A glutamate on a helix of the spliceosomal protein DIB1 hydrogen-bonds with the backbone of three consecutive residues in a designed nanobody. Around it, this target offers a hydrophobic patch bordered by charged side chains.

The target sequence is: MGSAMLQHLPSAWHVDQAILSEETRLVVLRFGSDAEPSCMAMDEQLFRIADLVRNFATIYLVDNKQVPDFNCMYEIYDPCTVMFFWRNKHMQVDFGTGNNNKINFAVGDKAELVDILEVVYRGARKGKGLVVSPKDYSTKWMY

The starting nanobody is: EVQLVESGGGLVQAGGSLRLSCVASGITDGLRVMAWYRQPPGNERDWVATIMRRLTFYADSVKGRFTVSRDNAKNTLYLQMNSLEPEDTATYYCWDVSRDIWGQGTLVTVSS

Here is the predicted structure of the unmutated complex.
Amino acid sequence: MGSAMLQHLPSAWHVDQAILSEETRLVVLRFGSDAEPSCMAMDEQLFRIADLVRNFATIYLVDNKQVPDFNCMYEIYDPCTVMFFWRNKHMQVDFGTGNNNKINFAVGDKAELVDILEVVYRGARKGKGLVVSPKDYSTKWMY
Amino acid sequence: EVQLVESGGGLVQAGGSLRLSCVASGITDGLRVMAWYRQPPGNERDWVATIMRRLTFYADSVKGRFTVSRDNAKNTLYLQMNSLEPEDTATYYCWDVSRDIWGQGTLVTVSS
């Protein structure tokens, strides 16, 4: 199970430290619960690509009941939410969904997820705070 | 129906070079995200390199010595391996990430 194979951040302090500690890699945070079916699916995809992207991205899981500190600030109300940070800044991505702050929909396959990470990484390196997703997700079912 | 076939492995002395190929058959859309992995004798598969739309990345152990590339007209992924060391001895596999398909592998043996 992919969730068991990924690193968990057990407190708000750990989340802050993870976001602060990376100068050259994206921080990818999945908020939710290992017990949620949508998180199980997302976590399997994240686990399968973790090696492929480890030189430019690091992936952490956050149980948003155990660590509720970010829920109100980022409106984390979906069962599964993926967010990106670069050098302590929240990265926004225009997915065509009207919500630039997070992935709150199922991603079709592992390569789509890698494509998203690549675009976010390249934009972040150029100093952008908002990038455009390589694929339009406006027709995706949101959680 | 999509198949990946690696080739170009063999026996080479330390300091030598090899170029591996991974030919994809049954593809109509070209290659997307591809990776090379290797499995040393008696060990687990280790990530070697990833090629994406714009960027390439390498494991620290091969950075500066290996170069991944592709030829989309031939649906072929390459791994140029220079300055080979005995620790590079492994079966090398290509992986089509989106299709989740692995090749059969090609053995590289680096003698001291």

All structures and binding outcomes here are computational estimates, and none has been measured. Residues are numbered sequentially along each chain, not by an antibody scheme, making that glutamate Glu118. Each variant is made from and compared with the parent sequence, meaning the best nanobody so far.

## Position 55

What does Leu55 to Thr do to recognition of the target?

Predicted recognition suffers. In CDR2, Leu55 rests against target Glu118, Tyr121 and Arg122, while its backbone bonds to Glu118. The variant cannot be placed reliably, perhaps because threonine is too small and polar for that surface.

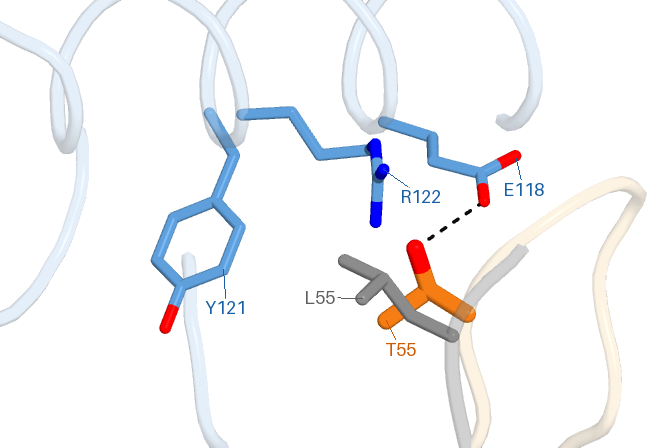
Leu55 to Thr, with the old side chain gray, the new one orange and target Glu118, Tyr121 and Arg122 blue. These views use one predicted model apiece and draw its polar contacts as dashes; the description keeps to bonds found in a majority of the models.

## Positions 32 and 54

Is Arg32 to His with Arg54 to Phe worth pursuing?

Not for binding, which is predicted to stay about the same. CDR1 position 32 loses its salt bridges to target Asp109 and Asp115. In CDR2, Phe54 keeps the backbone bond to target Glu118 and removes a positive charge beside Arg122, so a loss and a gain may cancel.

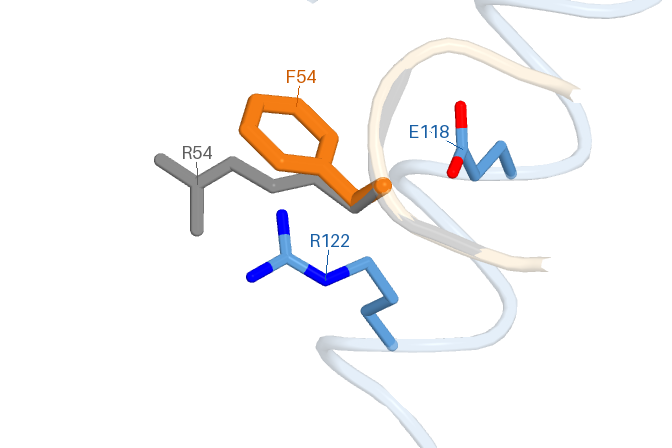
Arg54 to Phe beside target Glu118 and Arg122.

## Positions 33, 57 and 100

How would Val33 to Ala, Phe57 to Leu and Asp100 to Leu change the interaction?

They are expected to weaken it greatly, and no dependable pose emerges. Val33 normally touches target Ala111 and Val114, Phe57 covers Asn55, Phe56 and Tyr121, and Asp100 pairs with Arg48 and Lys110. Reduced packing or lost charge could be responsible.

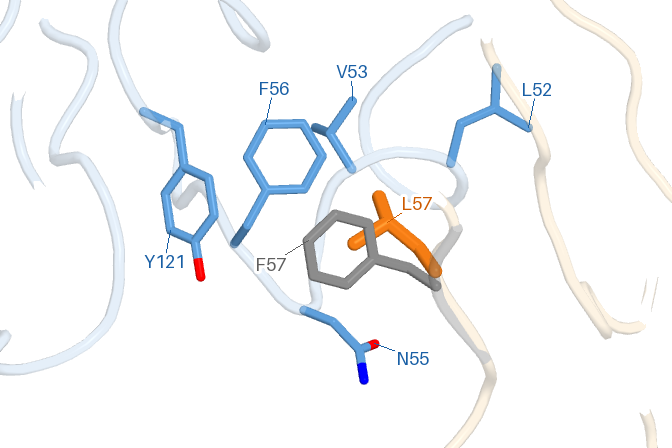
Phe57 to Leu, overlaid on the parent pose near target Asn55, Phe56 and Tyr121.

## Positions 53 and 100

What follows from Arg53 to Tyr with Asp100 to Tyr?

Decline, and the predicted drop is steep. Arg53 bonds through its backbone to target Glu118, and Asp100 in CDR3 forms salt bridges with Arg48 and Lys110. The variant has no convincing placement, possibly because bulky neutral rings suit these charged surroundings poorly.

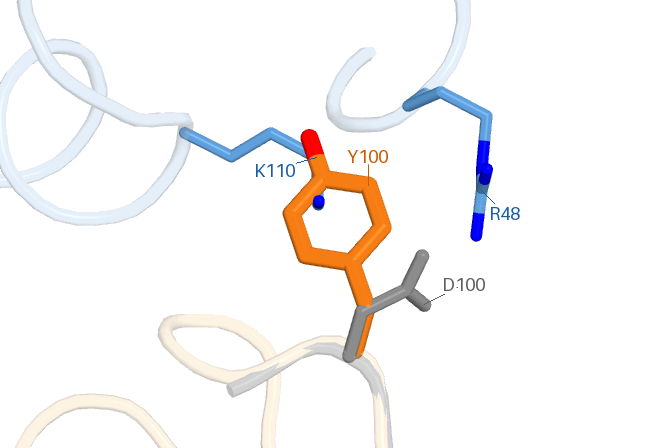
Asp100 to Tyr, overlaid on the parent pose near target Arg48 and Lys110.

## Position 58

How does Tyr58 to Phe affect recognition?

Modelled recognition improves, and the mutation joins the parent sequence. Tyr58 in CDR2 only grazes target Asn55, whereas Phe58 makes a backbone hydrogen bond to it. Removing the hydroxyl may let the backbone settle closer.

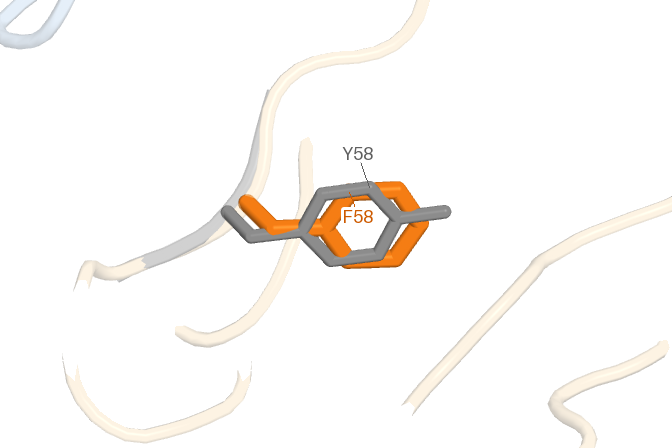
Tyr58 to Phe, with no target residue near enough to draw.

## Positions 32, 52 and 54

Is combining Arg32 to Val, Met52 to Lys and Arg54 to His worthwhile?

No, predicted binding is far worse, with no trustworthy pose. Met52 in CDR2 lies against target Phe56, Val114 and Glu118, where lysine could bury a charge. Valine also cannot make Arg32's salt bridges, so the cause is not isolated.

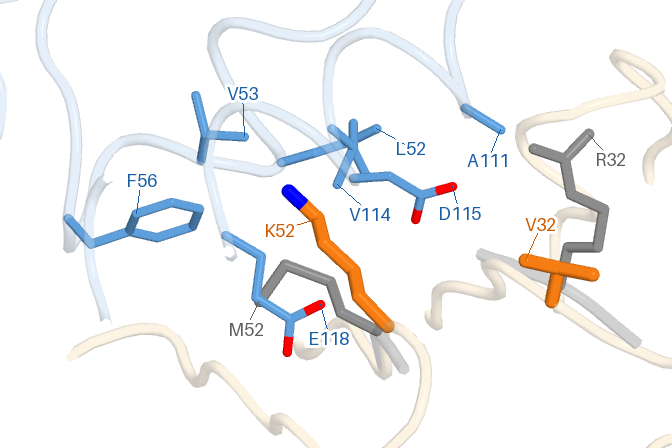
Met52 to Lys and Arg32 to Val, overlaid on the parent pose near target Phe56, Val114, Asp115 and Glu118.

## Position 54

Would Arg54 to Tyr change the interaction?

It is predicted to make little difference. Tyrosine keeps the backbone bond to target Glu118 and the packing against Glu118 and Arg122. The repulsion between the two arginines therefore seems to cost little.

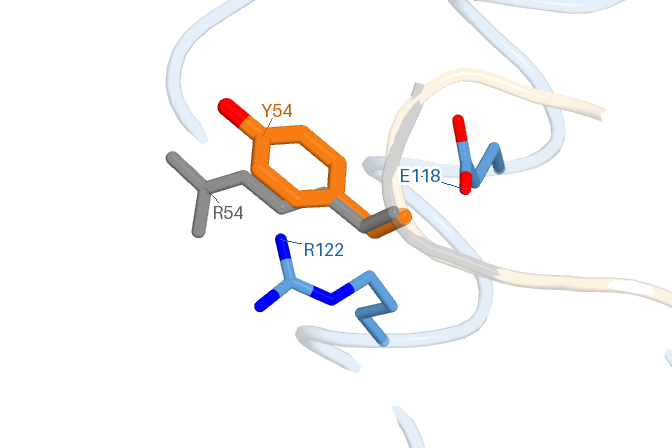
Arg54 to Tyr beside target Glu118 and Arg122.

## Position 97

What is the short verdict on Val97 to Gln?

A large predicted decline. Val97 in CDR3 nestles against target Leu52 and Lys110. A longer, polar side chain probably fits poorly there, and the variant finds no reliable pose.

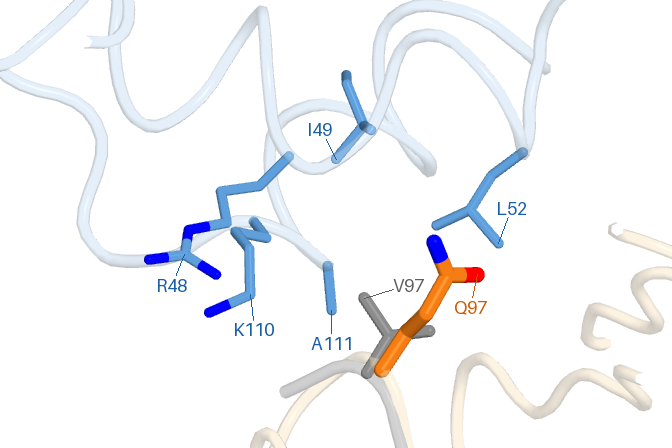
Val97 to Gln, overlaid on the parent pose near target Leu52 and Lys110.

## Position 33

What effect does Val33 to Leu have on recognition?

Computed recognition looks essentially the same. Both CDR1 side chains touch target Ala111 and Val114, so the extra carbon appears tolerated without adding anything. Valine stays.

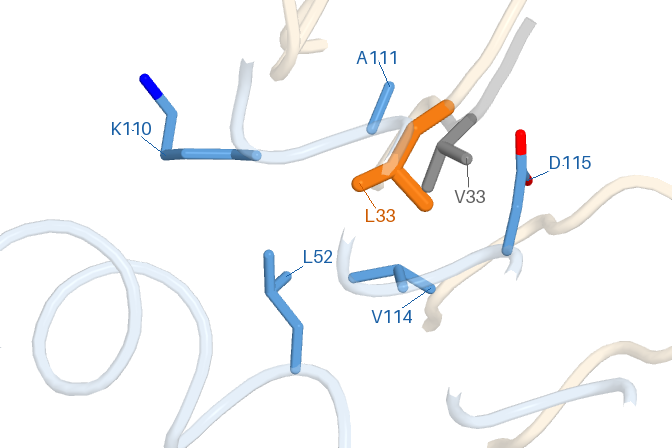
Val33 to Leu beside target Ala111 and Val114.

## Position 53

Is Arg53 to Leu worth taking forward?

No, it is predicted to bind worse. Leucine preserves the packing against target Asp115 and the backbone bond to Glu118, but loses the salt bridge to Asp115. That pairing apparently outweighs new packing between binder Asp100 and target Lys110.

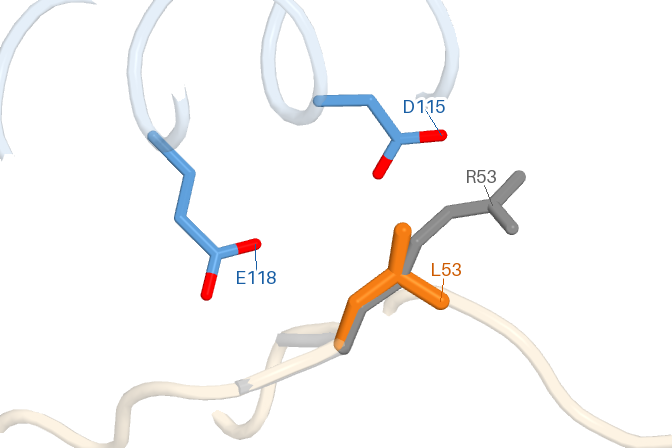
Arg53 to Leu beside target Asp115 and Glu118.

## Positions 35 and 55

How would Ala35 to Thr with Leu55 to Gly alter the interaction?

The model weakens it sharply and settles on no clear pose. Glycine removes the side chain that meets target Glu118, Tyr121 and Arg122, and may loosen the loop. Ala35 only brushes target Leu52, though threonine there could also contribute.

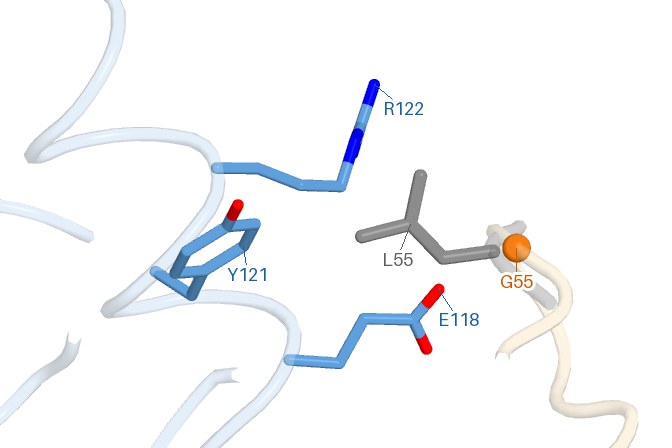
Leu55 to Gly, overlaid on the parent pose near target Glu118, Tyr121 and Arg122.

## Positions 32 and 55

Briefly, what comes of Arg32 to Leu with Leu55 to Phe?

A severe predicted decline, without a credible pose. Leucine cannot form Arg32's salt bridges to target Asp109 and Asp115, while phenylalanine adds bulk near Tyr121. This variant cannot separate the two effects.

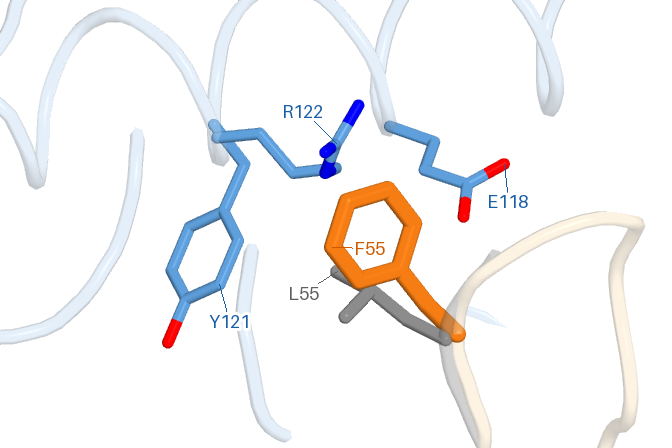
Leu55 to Phe, overlaid on the parent pose near target Glu118, Tyr121 and Arg122.

## Positions 33, 57 and 97

What happens to recognition with Val33 to Leu, Phe57 to Leu and Val97 to Asn?

Predicted recognition suffers badly, and placement becomes uncertain. Leu33 is tolerated alone, so suspicion falls on polar Asn97 beside target Leu52, or on losing the ring that meets Phe56 and Tyr121.

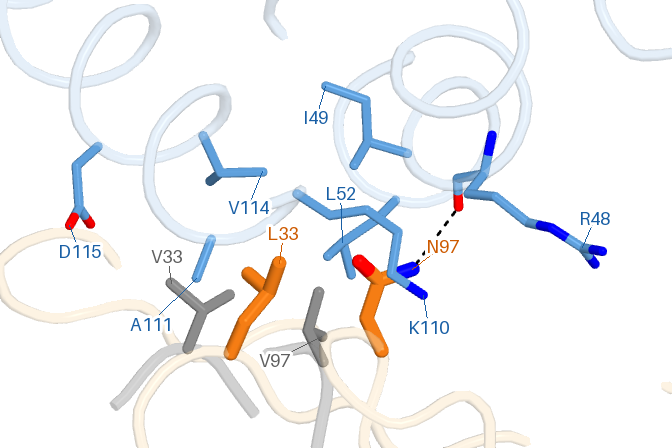
Val97 to Asn and Val33 to Leu near target Leu52, Lys110, Ala111 and Val114.

## Positions 50, 54 and 55

Are Thr50 to Ser, Arg54 to Tyr and Leu55 to Phe worth pursuing together?

Yes, predicted binding is far better, and all three enter the parent sequence. Ser50 keeps the hydrogen bond to the backbone of target Leu52. Both aromatic residues retain their backbone bonds to Glu118 and lie against Glu118 and Arg122, with Phe55 also meeting Tyr121. Binder Met52 gains contact with target Leu52, and binder Trp95 with Arg48 and Lys110.

The rings may cover the helix more fully, but no single mutation earns the credit. Tyr54 alone is neutral and Phe55 fares badly alongside Leu32, so context seems to matter.

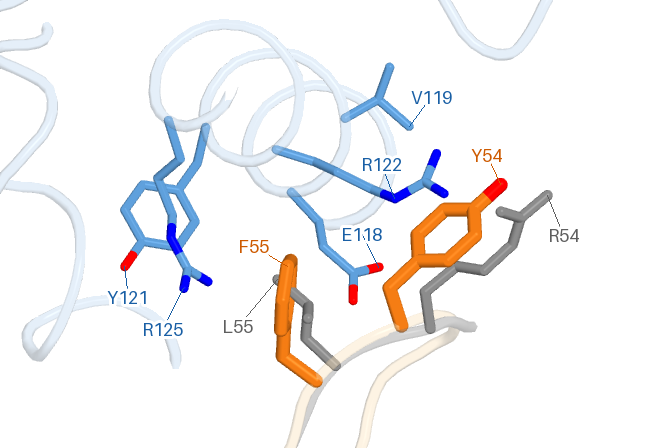
Leu55 to Phe and Arg54 to Tyr near target Glu118, Val119, Tyr121 and Arg122.

## Positions 57 and 98

What would Phe57 to Glu with Ser98 to Val do to the interaction?

They are predicted to strengthen it, and both are kept. Glu57 gives up target Tyr121 but hydrogen-bonds to Asn55 while still touching Phe56. In CDR3, Val98 sits against target Asp109 and Ala111, which serine scarcely reaches. Either mutation could drive the gain.

Elsewhere, binder Tyr37 gains a hydrogen bond to target Asp51, Ala35 meets Leu52, and Arg32 trades its Asp115 salt bridge for contact with Ala111. Binder Met52 and Trp95 release target Leu52 and Lys110, respectively.

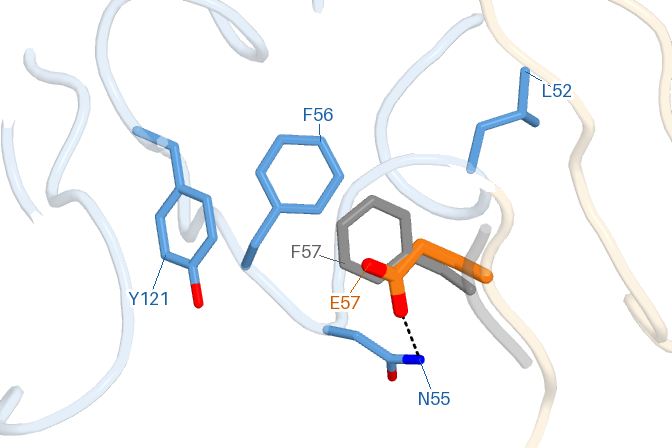
Phe57 to Glu near target Asn55, Phe56 and Tyr121.

## Positions 50 and 55

What binding consequence do Ser50 to Ala and Phe55 to Tyr have?

None, or nearly so by prediction, and the parent sequence stays. Ala50 still touches target Leu52 but loses the hydrogen bond, suggesting that bond is dispensable. Tyr55 keeps target Glu118 and Tyr121 but loses Phe56, and binder Trp95 leaves Leu52.

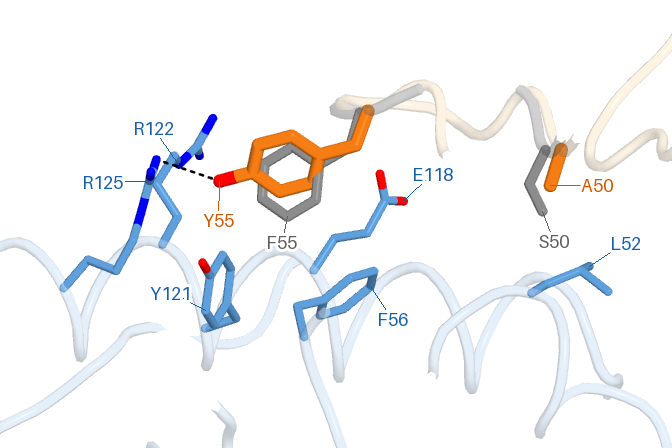
Phe55 to Tyr and Ser50 to Ala near target Leu52, Phe56, Glu118 and Tyr121.

## Positions 32, 54 and 55

How does recognition respond to Arg32 to Pro, Tyr54 to Ile and Phe55 to Gly?

Computed recognition suffers greatly, leaving no secure pose. The variant removes the salt bridge to target Asp109, the ring against Val119 and Arg122, and the ring against Phe56 and Tyr121. Proline and glycine may also reshape the loops.

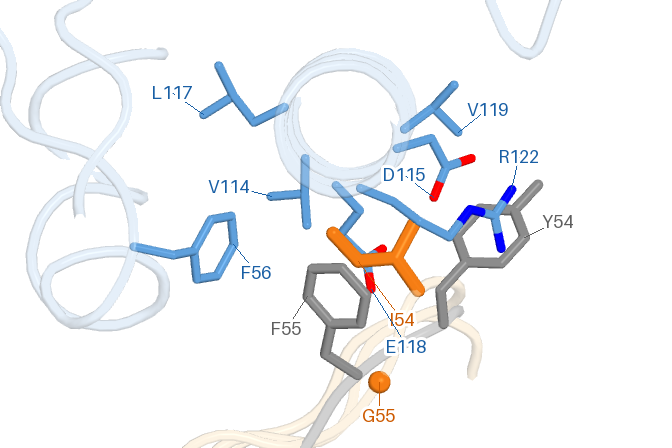
Tyr54 to Ile and Phe55 to Gly, overlaid on the parent pose near target Phe56, Glu118, Val119 and Arg122.

## The design and its target

The best design overall carries Thr50 to Ser, Arg54 to Tyr, Leu55 to Phe, Phe57 to Glu, Tyr58 to Phe and Ser98 to Val. Its interface is confidently modelled, and its predicted binding is far better than the starting nanobody's.

Its sequence is: EVQLVESGGGLVQAGGSLRLSCVASGITDGLRVMAWYRQPPGNERDWVASIMRYFTEFADSVKGRFTVSRDNAKNTLYLQMNSLEPEDTATYYCWDVVRDIWGQGTLVTVSS

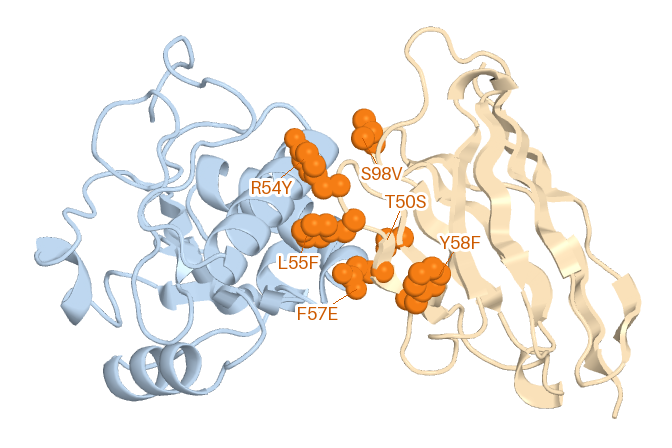
The final complex, with the target pale blue, the binder pale orange and the changed side chains as orange spheres.

What does DIB1 want from a binder?

The predictions favor a CDR2 whose backbone at positions 53 to 55 holds target Glu118, with Arg53 pairing with Asp115 and aromatic rings at 54 and 55. They favor Phe58 and, together with Val98, Glu57 beside target Asn55. Hydrophobic binder residues Val33, Trp47, Met52, Trp95 and Val97 cover the patch around target Leu52, Phe56 and Val114, while binder Arg32 and Asp100 meet the opposite charges of Asp109 and Arg48.

They disfavor threonine at 55, glutamine at 97 and losing the salt bridge at 53. Glycine at 55, lysine at 52 and neutral residues at 100 also look risky, although each appears only alongside other mutations.